Scientist: The target is a beta-lactamase hydrolase-like protein with a phosphatase-like domain, from Burkholderiaceae: MTASIPGFQRVGHDVAIGGQPSSDHLAQLKQEGFLSIVNLRPTFEQAGFDEQAEAIRGGLNYFHIPIVDADSLTPGAVNVLDGILADPVNLPVVVHCGSGNRVGALFALRAAWLKGADLHEALRIGRDHGLTRLEDDVRRILST

The starting binder is this nanobody: EVQLVESGGGLVQAGGSLRLSCVASGITVETAFLAWYRQPPGNERDWVATIYQGFTVYADSVKGRFTVSRDNAKNTLYLQMNSLEPEDTATYYCWDFYGAIWGQGTLVTVSS

In silico complex, binder last:
């Protein structure tokens, strides 16, 4: 079982996804065996505390890939996420935004652009990682 | 206030090399989330490379030929372009992901 982070779910052995952790959650994640956290929320979506400072204090590696909307769903962002996931020193990792939706969008694009998934498989992977409201945007990006 | 100023573009023959610079102010290049993009004539901007912390990632079309680096003392991002091809002809931009800021661009023309 995972921390009580809203929308939290483990997807395989190395990745968990979800919404915004509290400062208490960040302190607990290391004890539960997580090594890293990836924050997808832009700075203006402030969680009410300094997430970078709290993650580092909790012993986690901290990464920040701000995703504002569909225009932020870029190859650069996807490739940075893929690089984080490829390095065992970062795993297991929590990837989060406000609700998990942006997490799912990035994983869908990673599947299609970097892992050879077709549209149907990419969207399935996206949904497995929290994709909801951005699904139509992901379809549009992958159809062009 | 963030500003990014690209330079180093020019005319170069196929097979040649060129190094582009992006001088930053208002951010610290060492800790920034930066990318190179390029816009071929009459086309959309294409991602080229990204540097963030210890990660440097490249588009497939430039892997092995282009290298991103930075000089923290000069607060400058570099793009070293080797084995240039006519298809590399474009205006090259640096991009600050956090500030959503583009530079003004520098033109690279690769002649055959």

Numbering each chain sequentially, how does it sit?

Colleague: Nothing here is measured; the structures and all effects on binding are predictions. The nanobody covers a target strand from Tyr62 to Ile65, the loop residue Pro66, and helical residues between Pro75 and Ile84.

Its CDR1 residue Phe33 touches Ile65 and Val80. In CDR2, Tyr52, Gln53 and Phe55 gather around Phe63, while Val57 meets Asn79. Framework Trp47 rests on Pro75, Gly76 and Asn79, and Phe97 and Tyr98 of CDR3 flank Pro66. Tyr52 and Tyr98 hydrogen-bond to the backbone of the target's His64, and Gln53 to that of Tyr62.

Scientist: What does F33L+A100I do?

Colleague: It ranks lower than the start. Phe33 lies against the target's Ile65 and Val80, while Ala100 in CDR3 has no lasting contact. The mutant has no reliable pose, so neither substitution can be singled out.

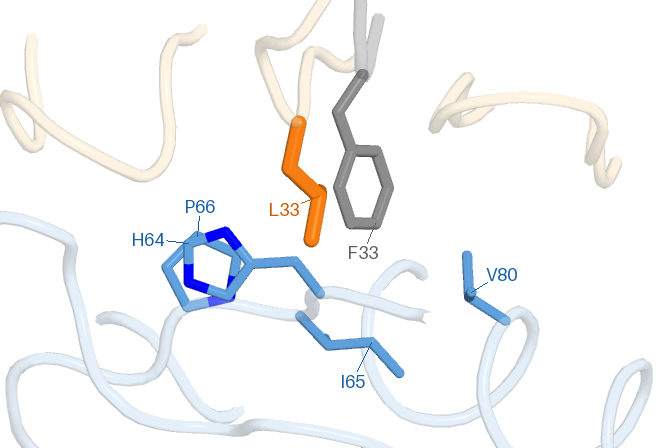
F33L beside target Ile65 and Val80, with the old side chain gray, the new one orange and the target blue. Throughout, dashed lines are the polar contacts of just the one model drawn; the description keeps to bonds found in a majority of the models.

Scientist: And F33Y+F97V+Y98R?

Colleague: Predicted binding is far weaker, with no dependable placement. Position 33 gains a hydroxyl beside hydrophobic target residues, and both CDR3 rings around Pro66 disappear. Any of these could hurt.

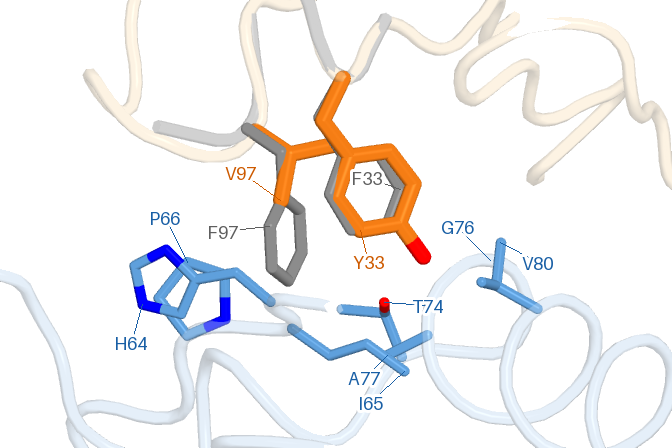
F33Y and F97V, laid onto the earlier pose, near target Ile65, Pro66, Ala77 and Val80.

Scientist: How about F33L+Q53R?

Colleague: That comes out far behind in the prediction. It shrinks the side chain at Ile65 and Val80 and puts a long, charged one by the target's Tyr62 and Phe63. With the pose uncertain, the new contacts are unknown.

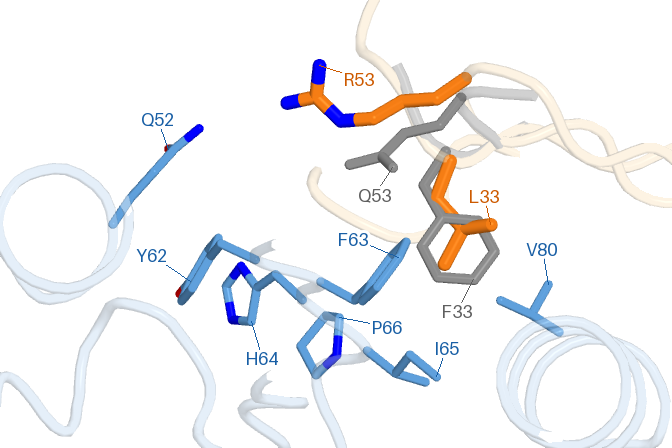
F33L and Q53R, laid onto the earlier pose, near target Tyr62, Phe63, Ile65 and Val80.

Scientist: What happens with G54T+F55I?

Colleague: It ranks higher and becomes the best design so far. Position 54 has no stable contact before or after. Ile55 keeps the old ring's contacts with the target's Phe63 and Ile84, though not Gly83. A compact, branched side chain may fit there better, or threonine may steady CDR2.

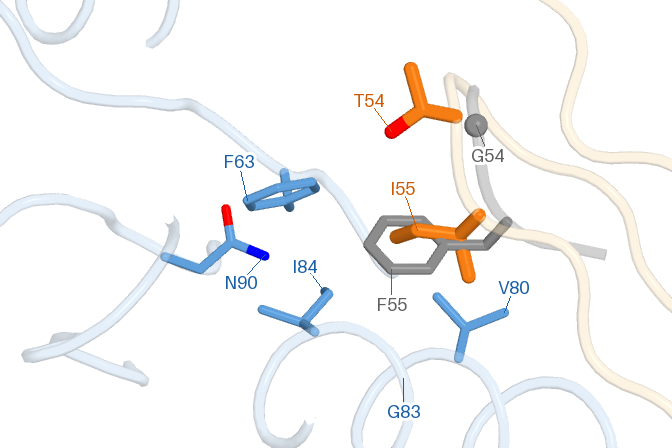
G54T and F55I near target Phe63, Gly83 and Ile84.

Scientist: Adding G99N+A100I to that?

Colleague: Predicted affinity is higher, so both carry forward. Neither CDR3 position engages the target consistently in either design, so contacts don't explain the gain. Replacing glycine might make the loop less flexible.

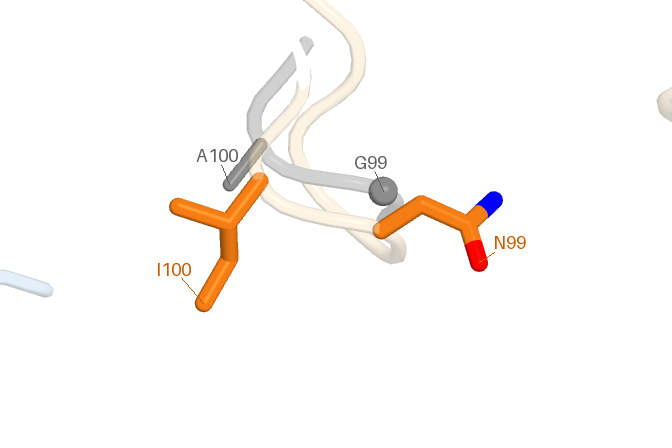
G99N and A100I, with no target residue close enough to draw.

Scientist: What about Y52H+Y98H?

Colleague: This mutant is predicted to bind far worse and has no trustworthy pose. Both tyrosines hydrogen-bond to the target's His64 backbone, with Tyr52 against Phe63 and Tyr98 against Pro66. Smaller, more polar histidines may cover those surfaces poorly.

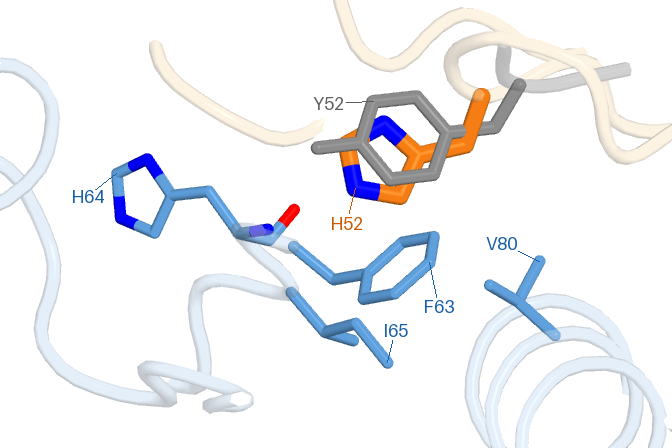
Y52H near target Phe63 and His64.

Scientist: And Q53R alone?

Colleague: It ranks lower. Like glutamine, arginine bonds to the target's Tyr62 backbone and leans on Phe63, so the contacts offer no explanation. Its charge or flexibility may carry a cost.

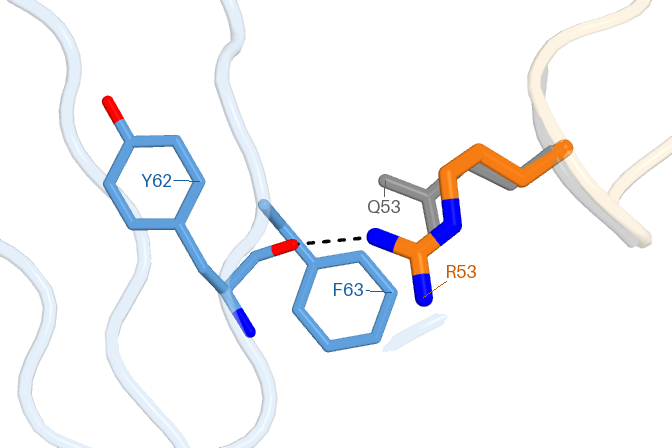
Q53R beside target Tyr62 and Phe63.

Scientist: How does Y52E+Y98S fare?

Colleague: Predicted affinity is much lower, and the placement is unclear. The rings against the target's Phe63 and Pro66 give way to an acid and a small polar group. Both can hydrogen-bond, but probably cannot replace that packing.

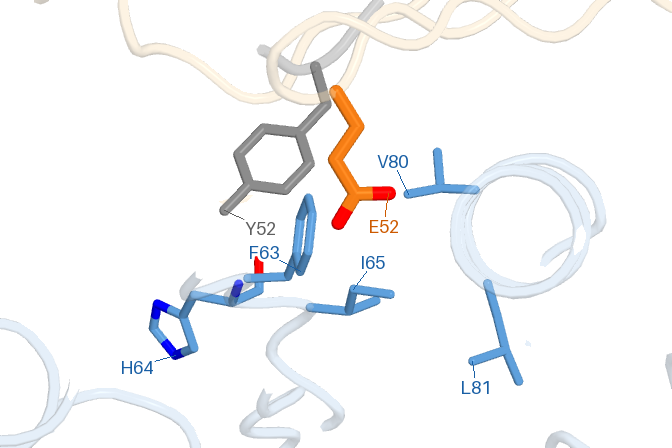
Y52E, laid onto the earlier pose, near target Phe63, His64 and Ile65.

Scientist: What does F33L do by itself?

Colleague: It comes out ahead in the prediction and is kept. Leucine still touches the target's Ile65 but lets go of Val80, so added contact isn't the reason. Leu33 and Ile100 together ranked lower in the starting design, which suggests their effect depends on the other substitutions now present.

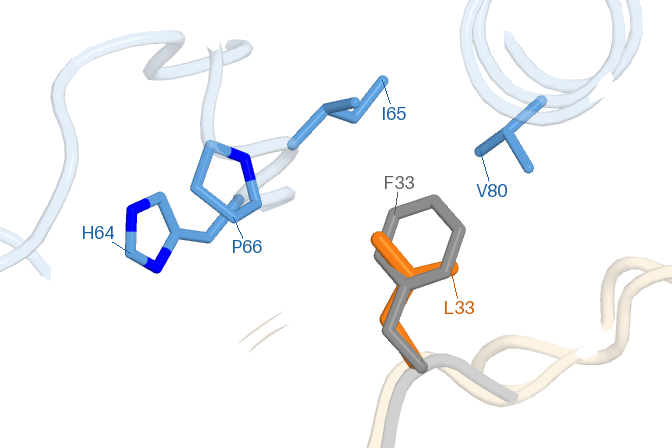
F33L near target Ile65 and Val80.

Scientist: And L33A+F97W+Y98F?

Colleague: Predicted binding is stronger, making this the best design so far. Ala33 withdraws from the target's Ile65. Where Phe97 touches Gly76 and Ala77, Trp97 spans Ile65, Pro66, Ala77 and Val80. Phe98 stays against His64 and Pro66 without tyrosine's hydrogen bond, and Tyr52 loses its packing against His64.

Plausibly alanine makes room for the larger ring, which takes over the patch Phe33 originally covered, though all three changes arrive together.

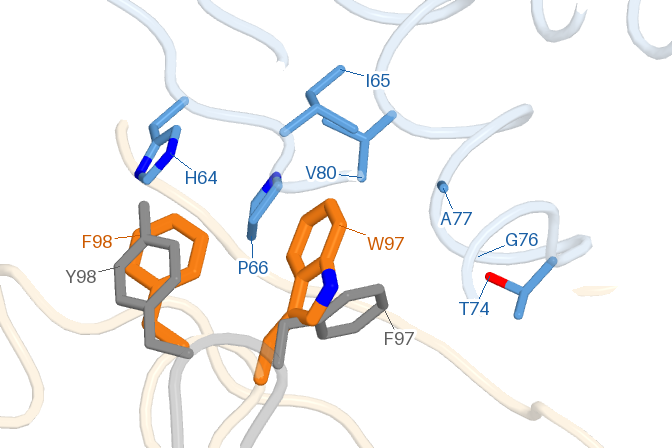
F97W and Y98F near target His64, Ile65, Pro66, Ala77 and Val80.

Scientist: What if W97F reverses one of them?

Colleague: It ranks far lower, without a reliable pose, which shows that this design depends on Trp97. Phenylalanine served when position 33 was larger. Alongside Ala33, it probably leaves the target's Ile65 and Val80 poorly covered.

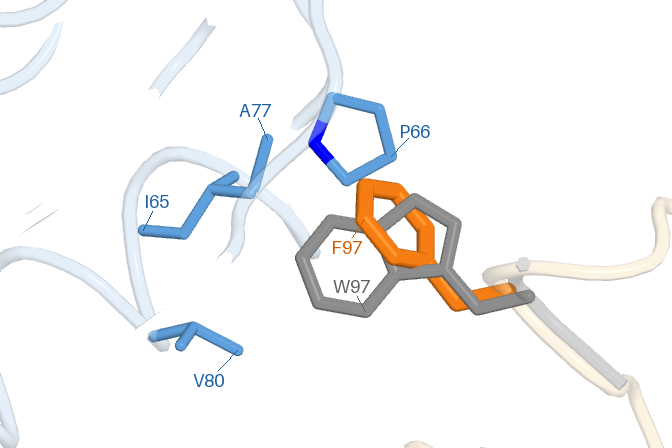
W97F near target Ile65, Pro66, Ala77 and Val80.

Scientist: And Q53K+W97F?

Colleague: That is predicted to bind much worse, also with an uncertain placement. Losing tryptophan's broad packing could account for it, so it says little about lysine next to the target's Tyr62 and Phe63.

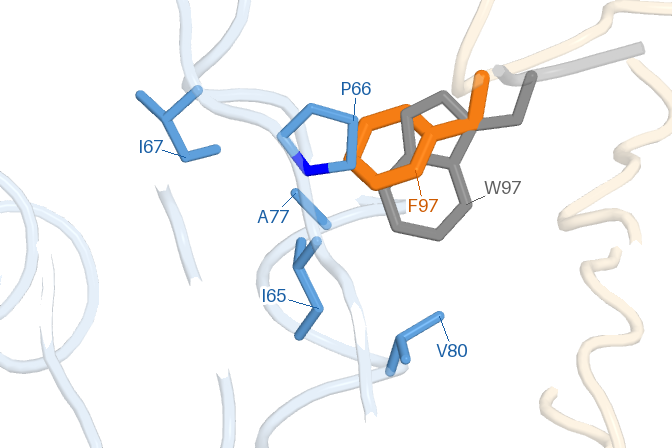
W97F near target Ile65, Pro66, Ile67 and Val80.

Scientist: What about Y52H+I55W?

Colleague: It falls far behind in the prediction, and no clear pose emerges. Both original side chains rest on the target's Phe63, with Ile55 also meeting Gly83 and Ile84. Histidine may weaken Tyr52's packing and backbone bond, or tryptophan may crowd the helix.

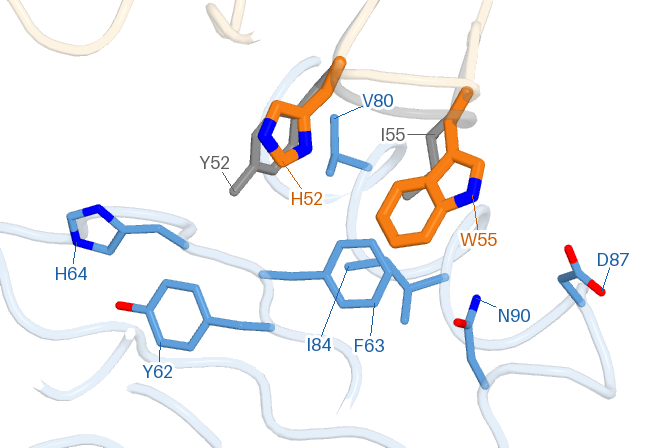
Y52H and I55W, laid onto the earlier pose, near target Phe63, His64 and Ile84.

Scientist: How does Y52L+V57L compare?

Colleague: Predicted binding is much weaker, with no convincing placement. Leu52 stays hydrophobic but lacks tyrosine's ring and hydroxyl. Leu57 adds bulk where valine already meets the target's Asn79 and Val80. Either could be responsible.

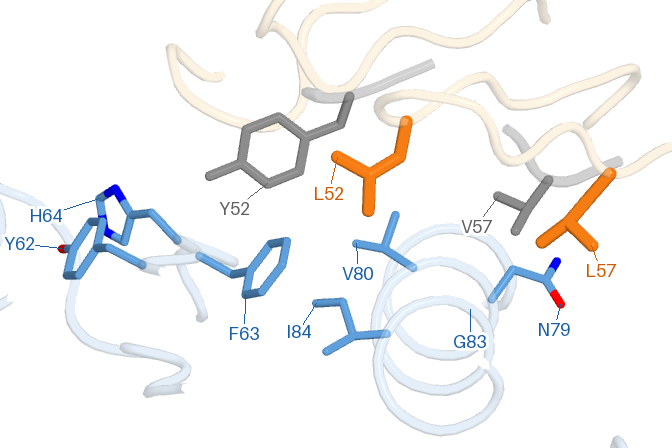
Y52L and V57L near target Phe63, His64, Asn79 and Val80.

Scientist: And I55F+F98N?

Colleague: It ranks far lower, and its pose is doubtful. Phe55 was compatible with the starting pose, so I suspect the polar asparagine, which removes the ring against the target's His64 and Pro66. The pair doesn't settle that.

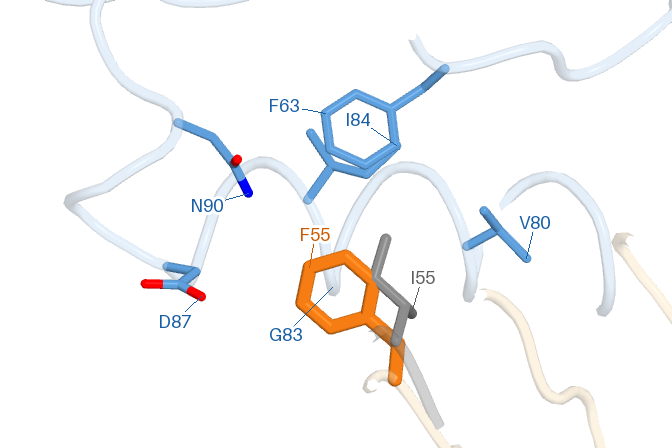
I55F near target Phe63, Gly83 and Ile84.

Scientist: Which design is best overall?

Colleague: The one carrying F33A+G54T+F55I+F97W+Y98F+G99N+A100I. It ranks far above the start, with a confidently predicted interface: EVQLVESGGGLVQAGGSLRLSCVASGITVETAALAWYRQPPGNERDWVATIYQTITVYADSVKGRFTVSRDNAKNTLYLQMNSLEPEDTATYYCWDWFNIIWGQGTLVTVSS

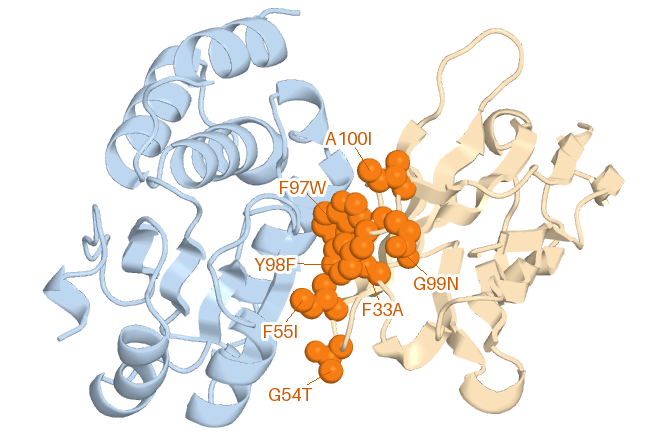
The whole final complex, with the target pale blue, the binder pale orange and side chains that differ from the start as orange spheres.

Scientist: So what does this target want from a binder?

Colleague: The predictions favor hydrophobic coverage across its strand and helical surface, with hydrogen bonds to the strand's backbone. The clearest preference is for binder Trp97 over Ile65, Pro66, Ala77 and Val80 when position 33 is alanine. They also favor a ring at 98 against His64 and Pro66, where the hydroxyl appears dispensable.

In CDR2, they favor Tyr52 and neutral Gln53, which rest on the target's Phe63 and bond to the His64 and Tyr62 backbone, with a compact hydrophobe like Ile55 by Ile84. Binder Trp47, Thr50 and Val57 complete the contact along target Pro75, Gly76, Asn79 and Val80.

They argue against arginine at 53 and against shrinking Trp97 beside Ala33. Replacing Tyr52 or making position 98 polar and non-aromatic also looks risky, though those changes only appear in combination with others.